# Mutating a minibinder against MLP-like protein 31

A tyrosine sits on a strand of MLP-like protein 31 from Beta vulgaris subsp. vulgaris, among hydrophobic side chains bordered by charged and polar ones. This surface is the site for a helical minibinder of 71 residues.

Target: MGVLGKMEVDIDIKTSGDKYFRLWANKPYHVVDILPHKYQCCELLEGKFGQPGSILLWIYTLADGKMRYAKTIIDIDEENKLVSFKVLGGSVLEEYKSFTVITQVLTKGTMTTAKWVVEFERFNDYGPYPKDYMDFFIGVTRDIDAYYLKDH

Starting binder: MRSFKKMAQDPRKLKAFLYFLKEIVDNGADREELKVILSILEKLMEIVKGDDEIREMIEELIEEVKEKMKN

Predicted structure:
């Protein structure tokens, strides 16, 4: 029996919410081109990009400089502009019993917000909270926003 | 892919990536993971044109992946 936990953050972005959502939902492999020092690989293992239930292979590097990989199944909620990546295998499951990452676009008046949620299960009460992953997604979001603002 | 071209310009980064792919292969990659890794390695062979240690590393890993896919 693992210890369930959740971390979340809201990040205001200046880029269009639709552009941000379409990146993660339809063309997540583009982050490898935008952020090559953070993402080294995003390839299909099963299905098609843009299709819920597709399985992706990610290779990525956290702030400690160590490469990691994850096999994830993607779900796409068009109505709520939400994309989830449930980890099926890889480096992260050496530290967590279960791990799901969710990003969602929210609009509050003229402000666009990128929400990230990490739902996880620690092996015990002494296991780490995934702050390194949360910091990674904050940085990724800010870098994506900056990239698009340079008229890319 | 354009990201692989950038990586190929830095031999240390490319070697680190190849070692990491080998780590995945050696630690029980399933058949779909092996197919994707093979595709990556073949793309890297097209990009890395210099005659050096790196092309040999890629070729050896390609052979290892192909052998594991037979089993």
């Amino acid at each position: 029996m693992g210890v369930l936990g959740k971390m979340e953050v809201d990040i205001d972005i200046k880029t269009s919410g639709d552009k941000y959502f379409r990146l993660w939902a339809n063309k997540p492999y583009h982050v490898v081109d935008i952020l090559p020092h953070k993402y080294q690989c995003c390839e299909l293992l099963e299905g098609k990009f843009g299709q819920p239930g597709s399985i992706l292979l990610w290779i990525y590097t956290l702030a400690d400089g160590k490469m990691r990989y994850a096999k994830t199944i993607i779900d796409i909620d068009e109505e709520n502009k939400l994309v989830s990546f449930k980890v099926l295998g890889g480096s992260v499951l050496e530290e967590y019993k279960s791990f799901t990452v969710i990003t969602q676009v929210l609009t509050k008046g003229t402000m666009t917000t990128a929400k990230w949620v990490v739902e996880f299960e620690r092996f015990n009460d002494y296991g780490p909270y995934p702050k390194d992953y949360m910091d990674f997604f904050i940085g990724v979001t800010r870098d994506i926003d900056a990239y698009y603002l340079k008229d890319h | 892919m354009r990201s692989f071209k950038k990586m190929a310009q830095d031999p240390r980064k490319l070697k680190a990536f190849l070692y990491f792919l080998k780590e995945i292969v050696d630690n029980g990659a399933d058949r779909e993971e092996l197919k994707v890794i093979l595709s990556i390695l073949e793309k890297l062979m097209e990009i890395v044109k210099g005659d050096d240690e790196i092309r040999e590393m890629i070729e050896e890993l390609i052979e290892e992946v192909k052998e594991k896919m037979k089993n």

All structures and binding changes here come from computer prediction, not measurement. Each round mutates the current lead, initially the starting binder. Because the mutations come in groups, none can take the credit or blame alone.

## Round 1: F to R at position 4, F to N at position 20, L to M at position 21

The binder's F20, in helix 2, rests on target I59, M67, R68 and Y69. Its L21 grazes target I59, and F4 in helix 1 grazes Q40 and E43. Do the predictions make this variant a priority?

Result: No, predicted binding falls sharply. The variant cannot be placed reliably, so its contacts are unknown. Polar asparagine probably suits the largely hydrophobic patch poorly.

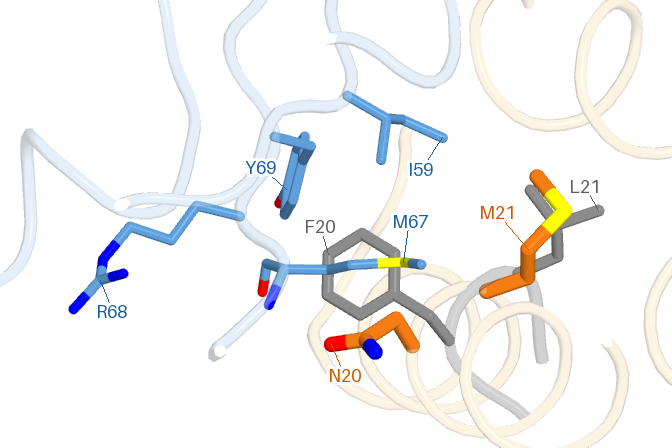
F to N at position 20 and L to M at position 21 near target I59, M67, R68 and Y69, with old side chains gray, new ones orange and target residues blue. In every panel, a dashed line is a polar contact in that particular model; a bond that most other predictions lack is treated as absent in the text.

## Round 2: S to T at position 3, F to M at position 17, L to E at position 21

The binder's S3 touches target V32, F17 lies against Q40 and I59, and L21 brushes I59. Would this variant be expected to bind differently from the current lead?

Result: Yes, far more weakly in the prediction, with no dependable pose. Losing a ring and placing a charge near target I59 could both be costly.

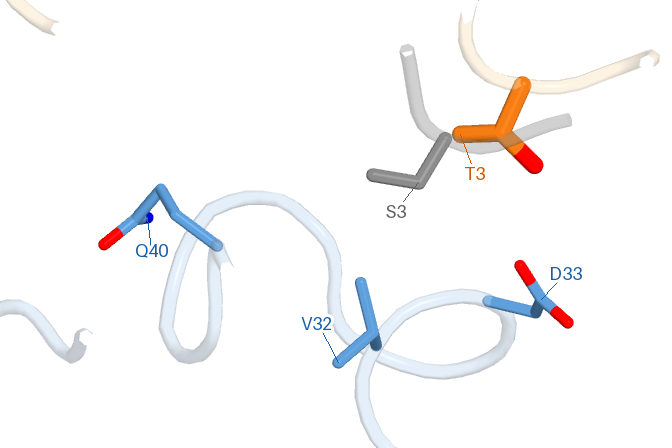
S to T at position 3, laid onto the earlier pose, with target V32, D33 and Q40.

## Round 3: R to Q at position 2, S to M at position 3, E to Y at position 32

In binder helix 1, R2 meets target D33 and S3 meets V32. In helix 3, E32 skims target L45. Are these mutations worth keeping for predicted binding?

Result: No, it declines steeply. Binder Q2 hardly reaches target D33, while M3 spreads over V32, P36 and Q40, and Y32 over L45 and E46. Binder M7 and F17 lose target Q40, and K13 loses its hydrogen bond to H37, suggesting that the methionine crowds out its neighbours.

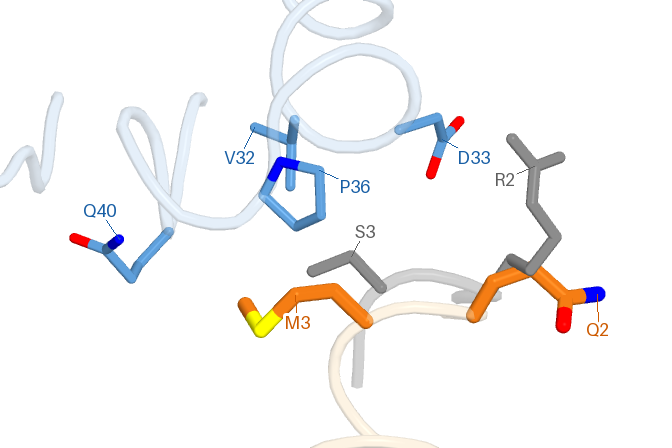
S to M at position 3 and R to Q at position 2, with target V32, D33, P36 and Q40.

## Round 4: K to Y at position 13, F to Y at position 20, E to A at position 33

Binder K13 hydrogen-bonds to target H37, F20 covers the patch from I59 to Y69, and E33 leans on L45. Does predicted binding go down?

Result: Yes, a long way. Binder Y13 touches target H37 and hydrogen-bonds to Q40 and the P36 backbone. However, Y20 keeps only target M67 and R68, and A33 has no lasting contact. The lost hydrophobic packing may outweigh the new bonds.

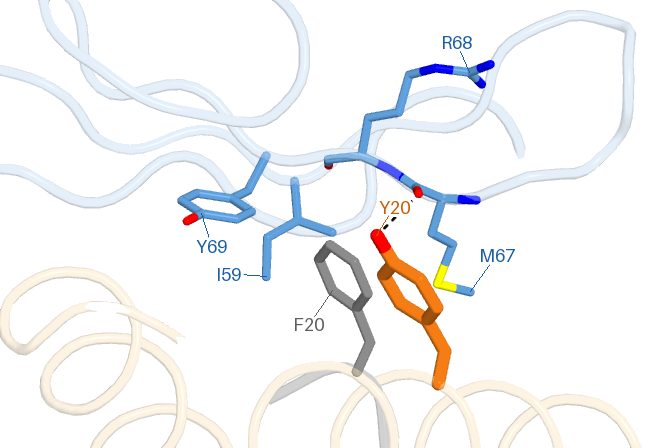
F to Y at position 20, with target I59, M67, R68 and Y69.

## Round 5: M to L at position 7, I to A at position 40, K to R at position 43

Binder M7 sits against target Q40. In helix 3, I40 lightly touches target C41 and E43, and K43 has no regular partner. Should this variant move up the list to make?

Result: No, computed binding is much weaker. Binder R43 forms a salt bridge with target E43, but L7 and A40 make no sustained contact, perhaps because they lack the reach.

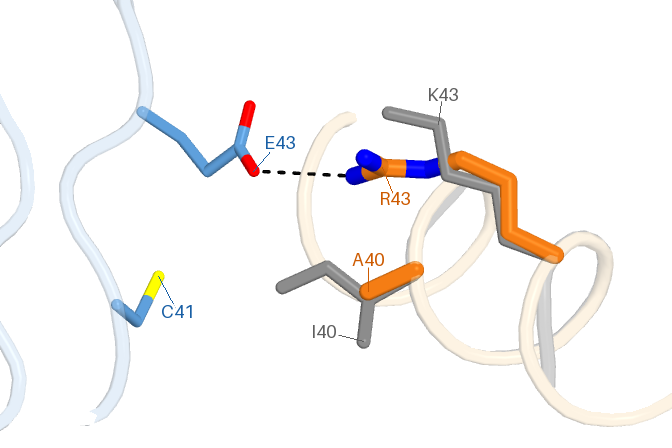
I to A at position 40 and K to R at position 43, with target C41 and E43.

## Round 6: M to F at position 7, F to L at position 20, D to E at position 30

Binder M7 contacts target Q40, F20 spans the hydrophobic patch, and the loop residue D30 forms a salt bridge with K71. Would modelled binding change?

Result: Yes, it weakens greatly, and the pose shifts. Binder F7 reaches target Q40, I59 and M67, and F4 gains C41 and E43. But L20 keeps only target R68, E30 loses the bridge, and binder K13, F17 and E33 shed contacts. The ring at position 7 may be drawing the binder into a poorer fit.

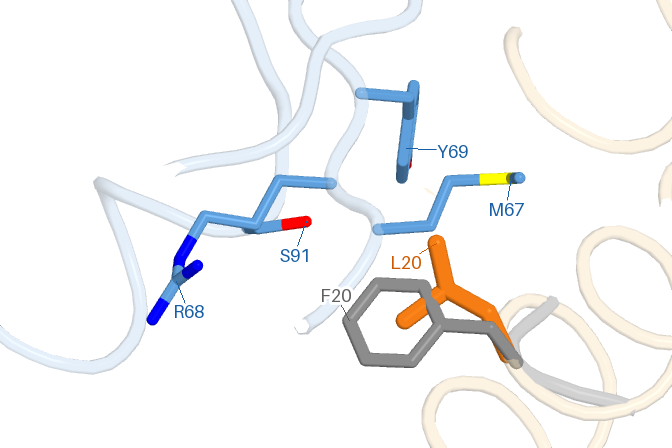
F to L at position 20, with the old binder laid onto the new pose beside target M67, R68, Y69 and S91.

## Round 7: R to H at position 2, I to Y at position 24, V to M at position 36

Binder R2 touches target D33, I24 in helix 2 rests on Y69, and V36 in helix 3 lies on E43 and L45. Do the predictions support adopting these mutations?

Result: No, expected binding drops heavily. Binder H2 only brushes target D33, Y24 adds L57, and M36 keeps the valine's partners. Binder E33 trades target L45 for a salt bridge with K71. These contacts do not explain so large a loss.

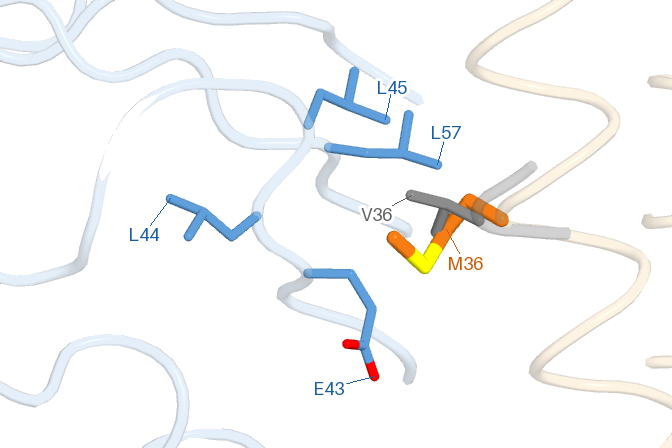
V to M at position 36, with target E43, L44, L45 and L57.

## Round 8: M to S at position 1, E to Q at position 32, E to R at position 56

Binder E32 grazes target L45. Neither M1 at the chain's start nor E56 in helix 4 holds a target contact. Is predicted binding lower afterwards?

Result: No, it goes up, and this variant becomes the current lead. Binder Q32 settles on target L45 and hydrogen-bonds to E46, S1 brushes D33, and R56 stays clear. Removing a negative charge near target E46 plausibly relieves repulsion.

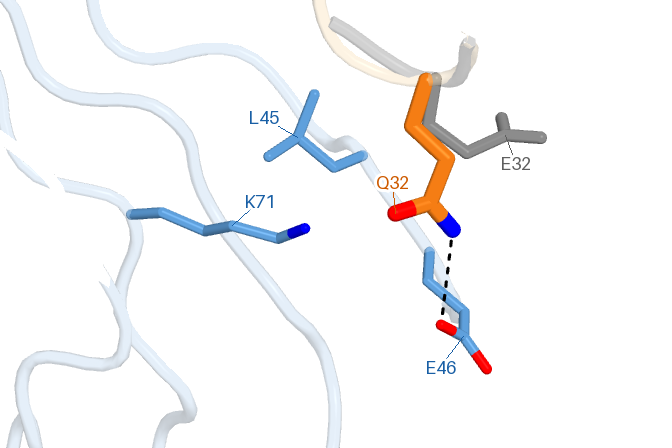
E to Q at position 32, with target L45, E46 and K71.

## Round 9: F to M at position 17, I to M at position 24, E to D at position 33

In the current lead, F17 contacts target Q40, I59 and M67, I24 meets Y69, and E33 meets L45. Does this variant deserve priority?

Result: No, predicted binding falls a great deal. Binder M24 keeps target Y69, D33 hydrogen-bonds to it, and V36 gains L57. M17 retains only target I59, so a flexible chain seems a poor substitute for the broad ring.

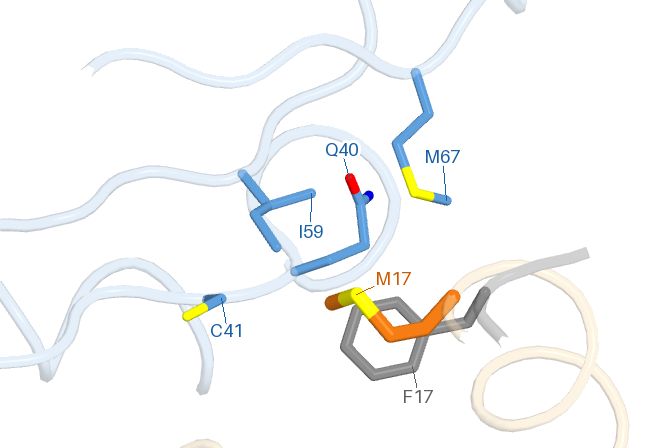
F to M at position 17, with target Q40, C41, I59 and M67.

## Round 10: S to D at position 3, F to M at position 17, F to S at position 20

Binder S3 touches target V32, while F17 and F20 share I59 and M67. Would the variant be expected to bind any differently?

Result: Yes, the prediction is much weaker. Binder D3 loses contact, M17 loses target Q40, and S20 only skims M67 and Y69. Binder L21 gains target I59, but Q32 loses its bond to E46, and E23 nears the like-charged E94. Serine likely leaves the hydrophobic patch poorly covered.

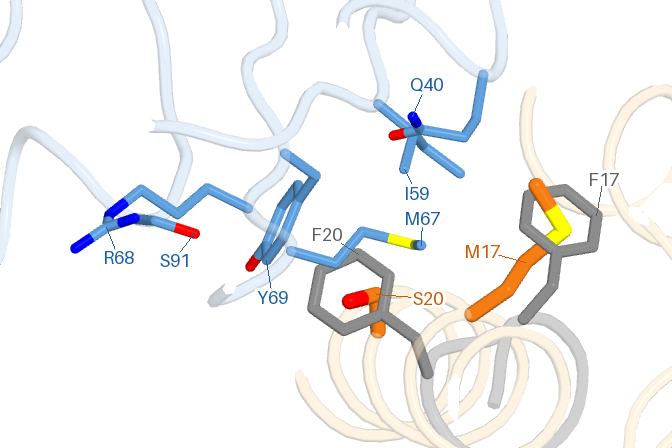
F to S at position 20 and F to M at position 17, with target Q40, I59, M67, R68, Y69 and S91.

## Round 11: R to N at position 2, S to I at position 3, V to H at position 36

Binder R2 now only grazes target D33, S3 sits on V32, and V36 on E43 and L45. Would these mutations earn their place?

Result: No, modelled binding declines severely. Binder N2 loses contact and I3 keeps target V32. H36 touches target L45 and hydrogen-bonds to the L44 backbone, but binder Q32 and E33 come off L45, possibly displaced by the larger ring.

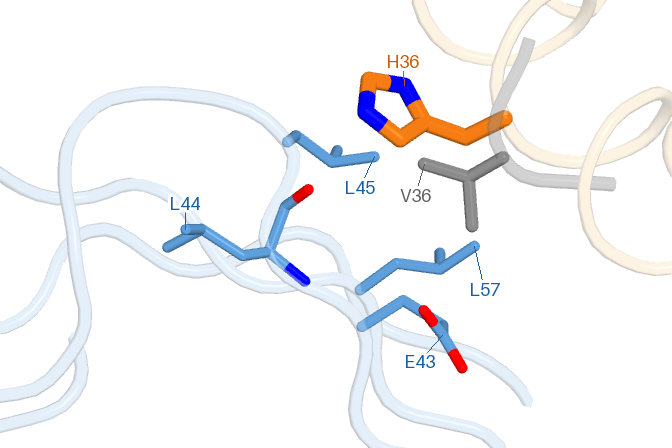
V to H at position 36, with target E43, L44, L45 and L57.

## Round 12: A to T at position 16, I to T at position 24, Q to F at position 32

Binder A16 brushes target M67, I24 rests on Y69, and Q32 engages L45 and E46. Does computed binding decrease?

Result: Yes, sharply. Binder T16 loses contact, T24 hardly meets target Y69, and F32 just grazes L45. Binder V36 gains target L57, while M7 loses Q40. Phenylalanine cannot replace glutamine's hydrogen bond, and threonine may be too polar against the tyrosine.

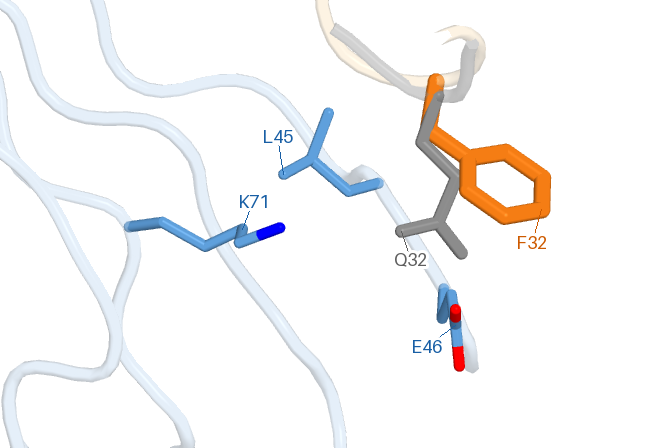
Q to F at position 32, with target L45, E46 and K71.

## Round 13: F to V at position 20, I to V at position 40, K to R at position 43

Binder F20 covers target I59, M67, R68 and Y69, while I40 and K43 lightly touch E43. Should this variant be prioritized?

Result: Yes, predicted binding rises, and it becomes the current lead. Binder V20 keeps all but target R68, V40 presses on E43, and R43 forms a salt bridge with it. Binder R2 gains a backbone hydrogen bond to target D33, S3 gains P36 and K13 gains Q40, although Q32 loses its bond to E46.

Compact, hydrophobic valine may let the helices seat better. The same salt bridge appears in round 5, so it does not guarantee a gain.

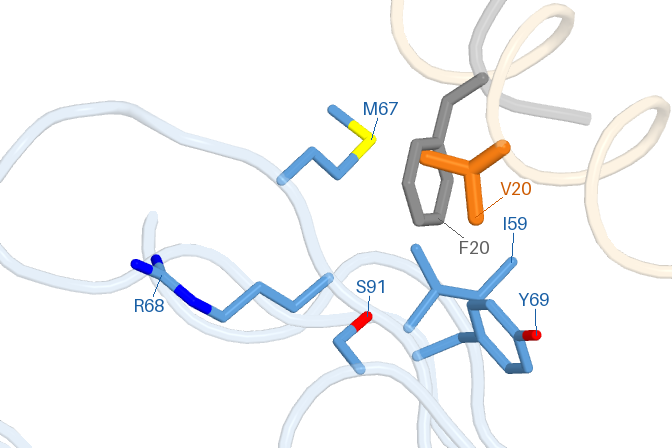
F to V at position 20, with target I59, M67, R68, Y69 and S91.

## Round 14: A to L at position 16, V to W at position 20, E to L at position 33

Binder A16 grazes target M67, and V20 sits on I59, M67 and Y69. E33 touches target L45 and forms a salt bridge with K71. Would predicted binding differ?

Result: Yes, it is far weaker. Binder W20 swaps target Y69 for R68 and hydrogen-bonds to the M67 backbone. L33 moves to target L57 and Y69, L16 loses contact, and Q32 bonds to K71. Binder M7 and K13 lose packing, suggesting that the added bulk unseats the helices.

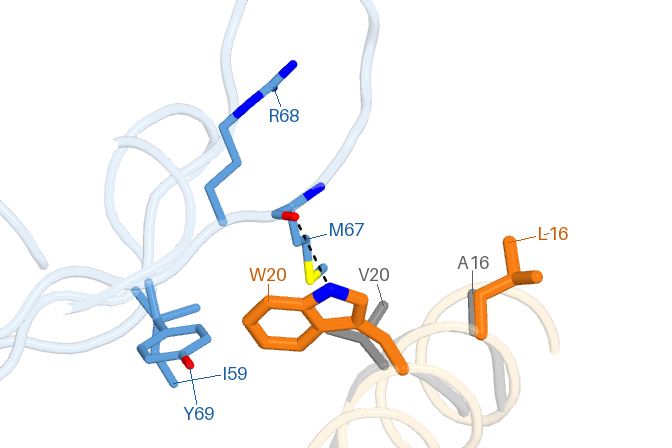
V to W at position 20 and A to L at position 16, with the old binder laid onto the new pose beside target I59, M67, R68 and Y69.

## Round 15: R to K at position 2, A to Q at position 16, E to D at position 33

Binder R2 hydrogen-bonds to target D33, A16 skims M67, and E33 engages L45 and K71. Are these mutations worth keeping?

Result: Not especially; predicted binding barely changes, and the current lead stays. Binder K2 keeps the backbone bond to target D33, Q16 bonds to the M67 backbone, and the new aspartate preserves the K71 bridge. Binder positions 32 and 33 lose target L45, so gains and losses may cancel.

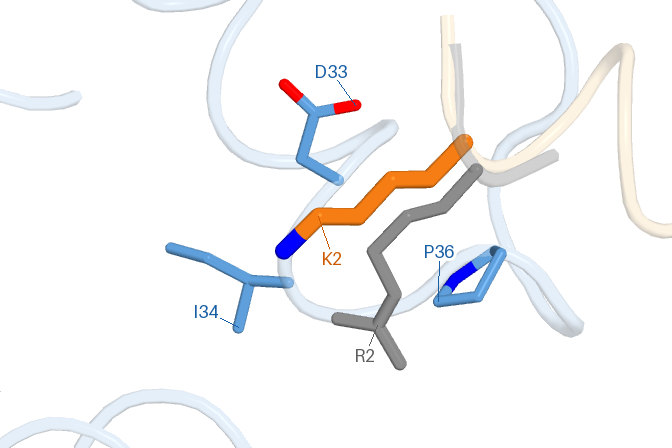
R to K at position 2, with target D33, I34 and P36.

## Round 16: R to K at position 2, K to V at position 6, I to V at position 24

Binder R2 holds target D33, K6 touches P36 and hydrogen-bonds to H37, and I24 rests on L57 and Y69. Does modelled binding go down?

Result: No, it stays about level, and the current lead is retained. Binder K2 holds target D33 and adds P36, V6 keeps only P36, and V24 only Y69. Binder K13 gives up its packing to bond with target H37, S3 bonds to the Q40 backbone, and D30 loses its K71 bridge. The new bonds seem to offset the losses.

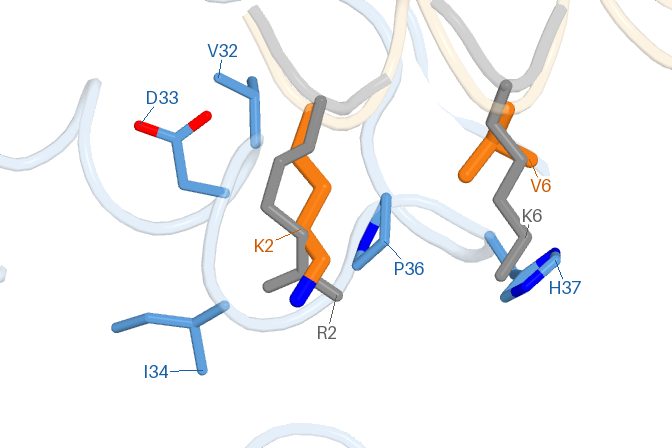
R to K at position 2 and K to V at position 6, with target V32, D33, I34, P36 and H37.

## What this target wants from a binder

The best design comes from round 13 and carries the mutations of rounds 8 and 13. It is predicted to bind better than the start, with a confidently modelled interface.

Final binder: SRSFKKMAQDPRKLKAFLYVLKEIVDNGADRQELKVILSVLERLMEIVKGDDEIRRMIEELIEEVKEKMKN

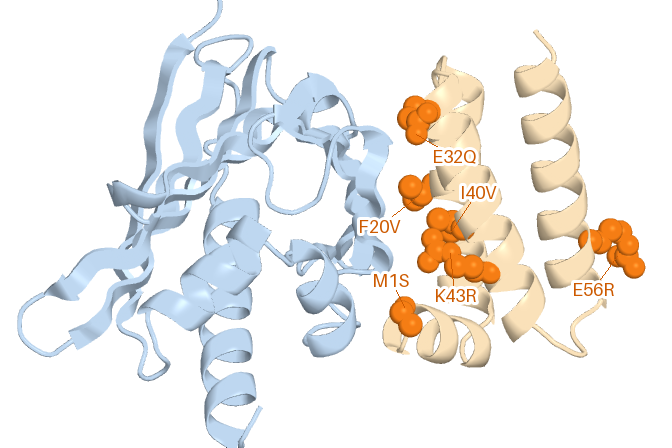
The final complex, with the target pale blue, the binder pale orange and side chains that differ from the start as orange spheres.

The predictions favor a hydrophobic helix 2 face over target L57, I59, M67 and Y69: phenylalanine at binder position 17, valine at 20, and isoleucine or valine at 24. In helix 1, they favor arginine or lysine at position 2 by target D33, a small serine at 3, and methionine at 7 against target Q40.

In helix 3, they favor glutamine at position 32 and valine at 36 on target L45, with valine at 40 and arginine at 43 facing target E43. Acidic side chains at binder positions 30 and 33 pair with target K71.

The predictions disfavor variants with methionine at binder position 17, polar or very bulky residues at 20, or larger residues at 3 and 36, though none of these is tested alone. Throughout, a new contact is worth judging by what its neighbours lose.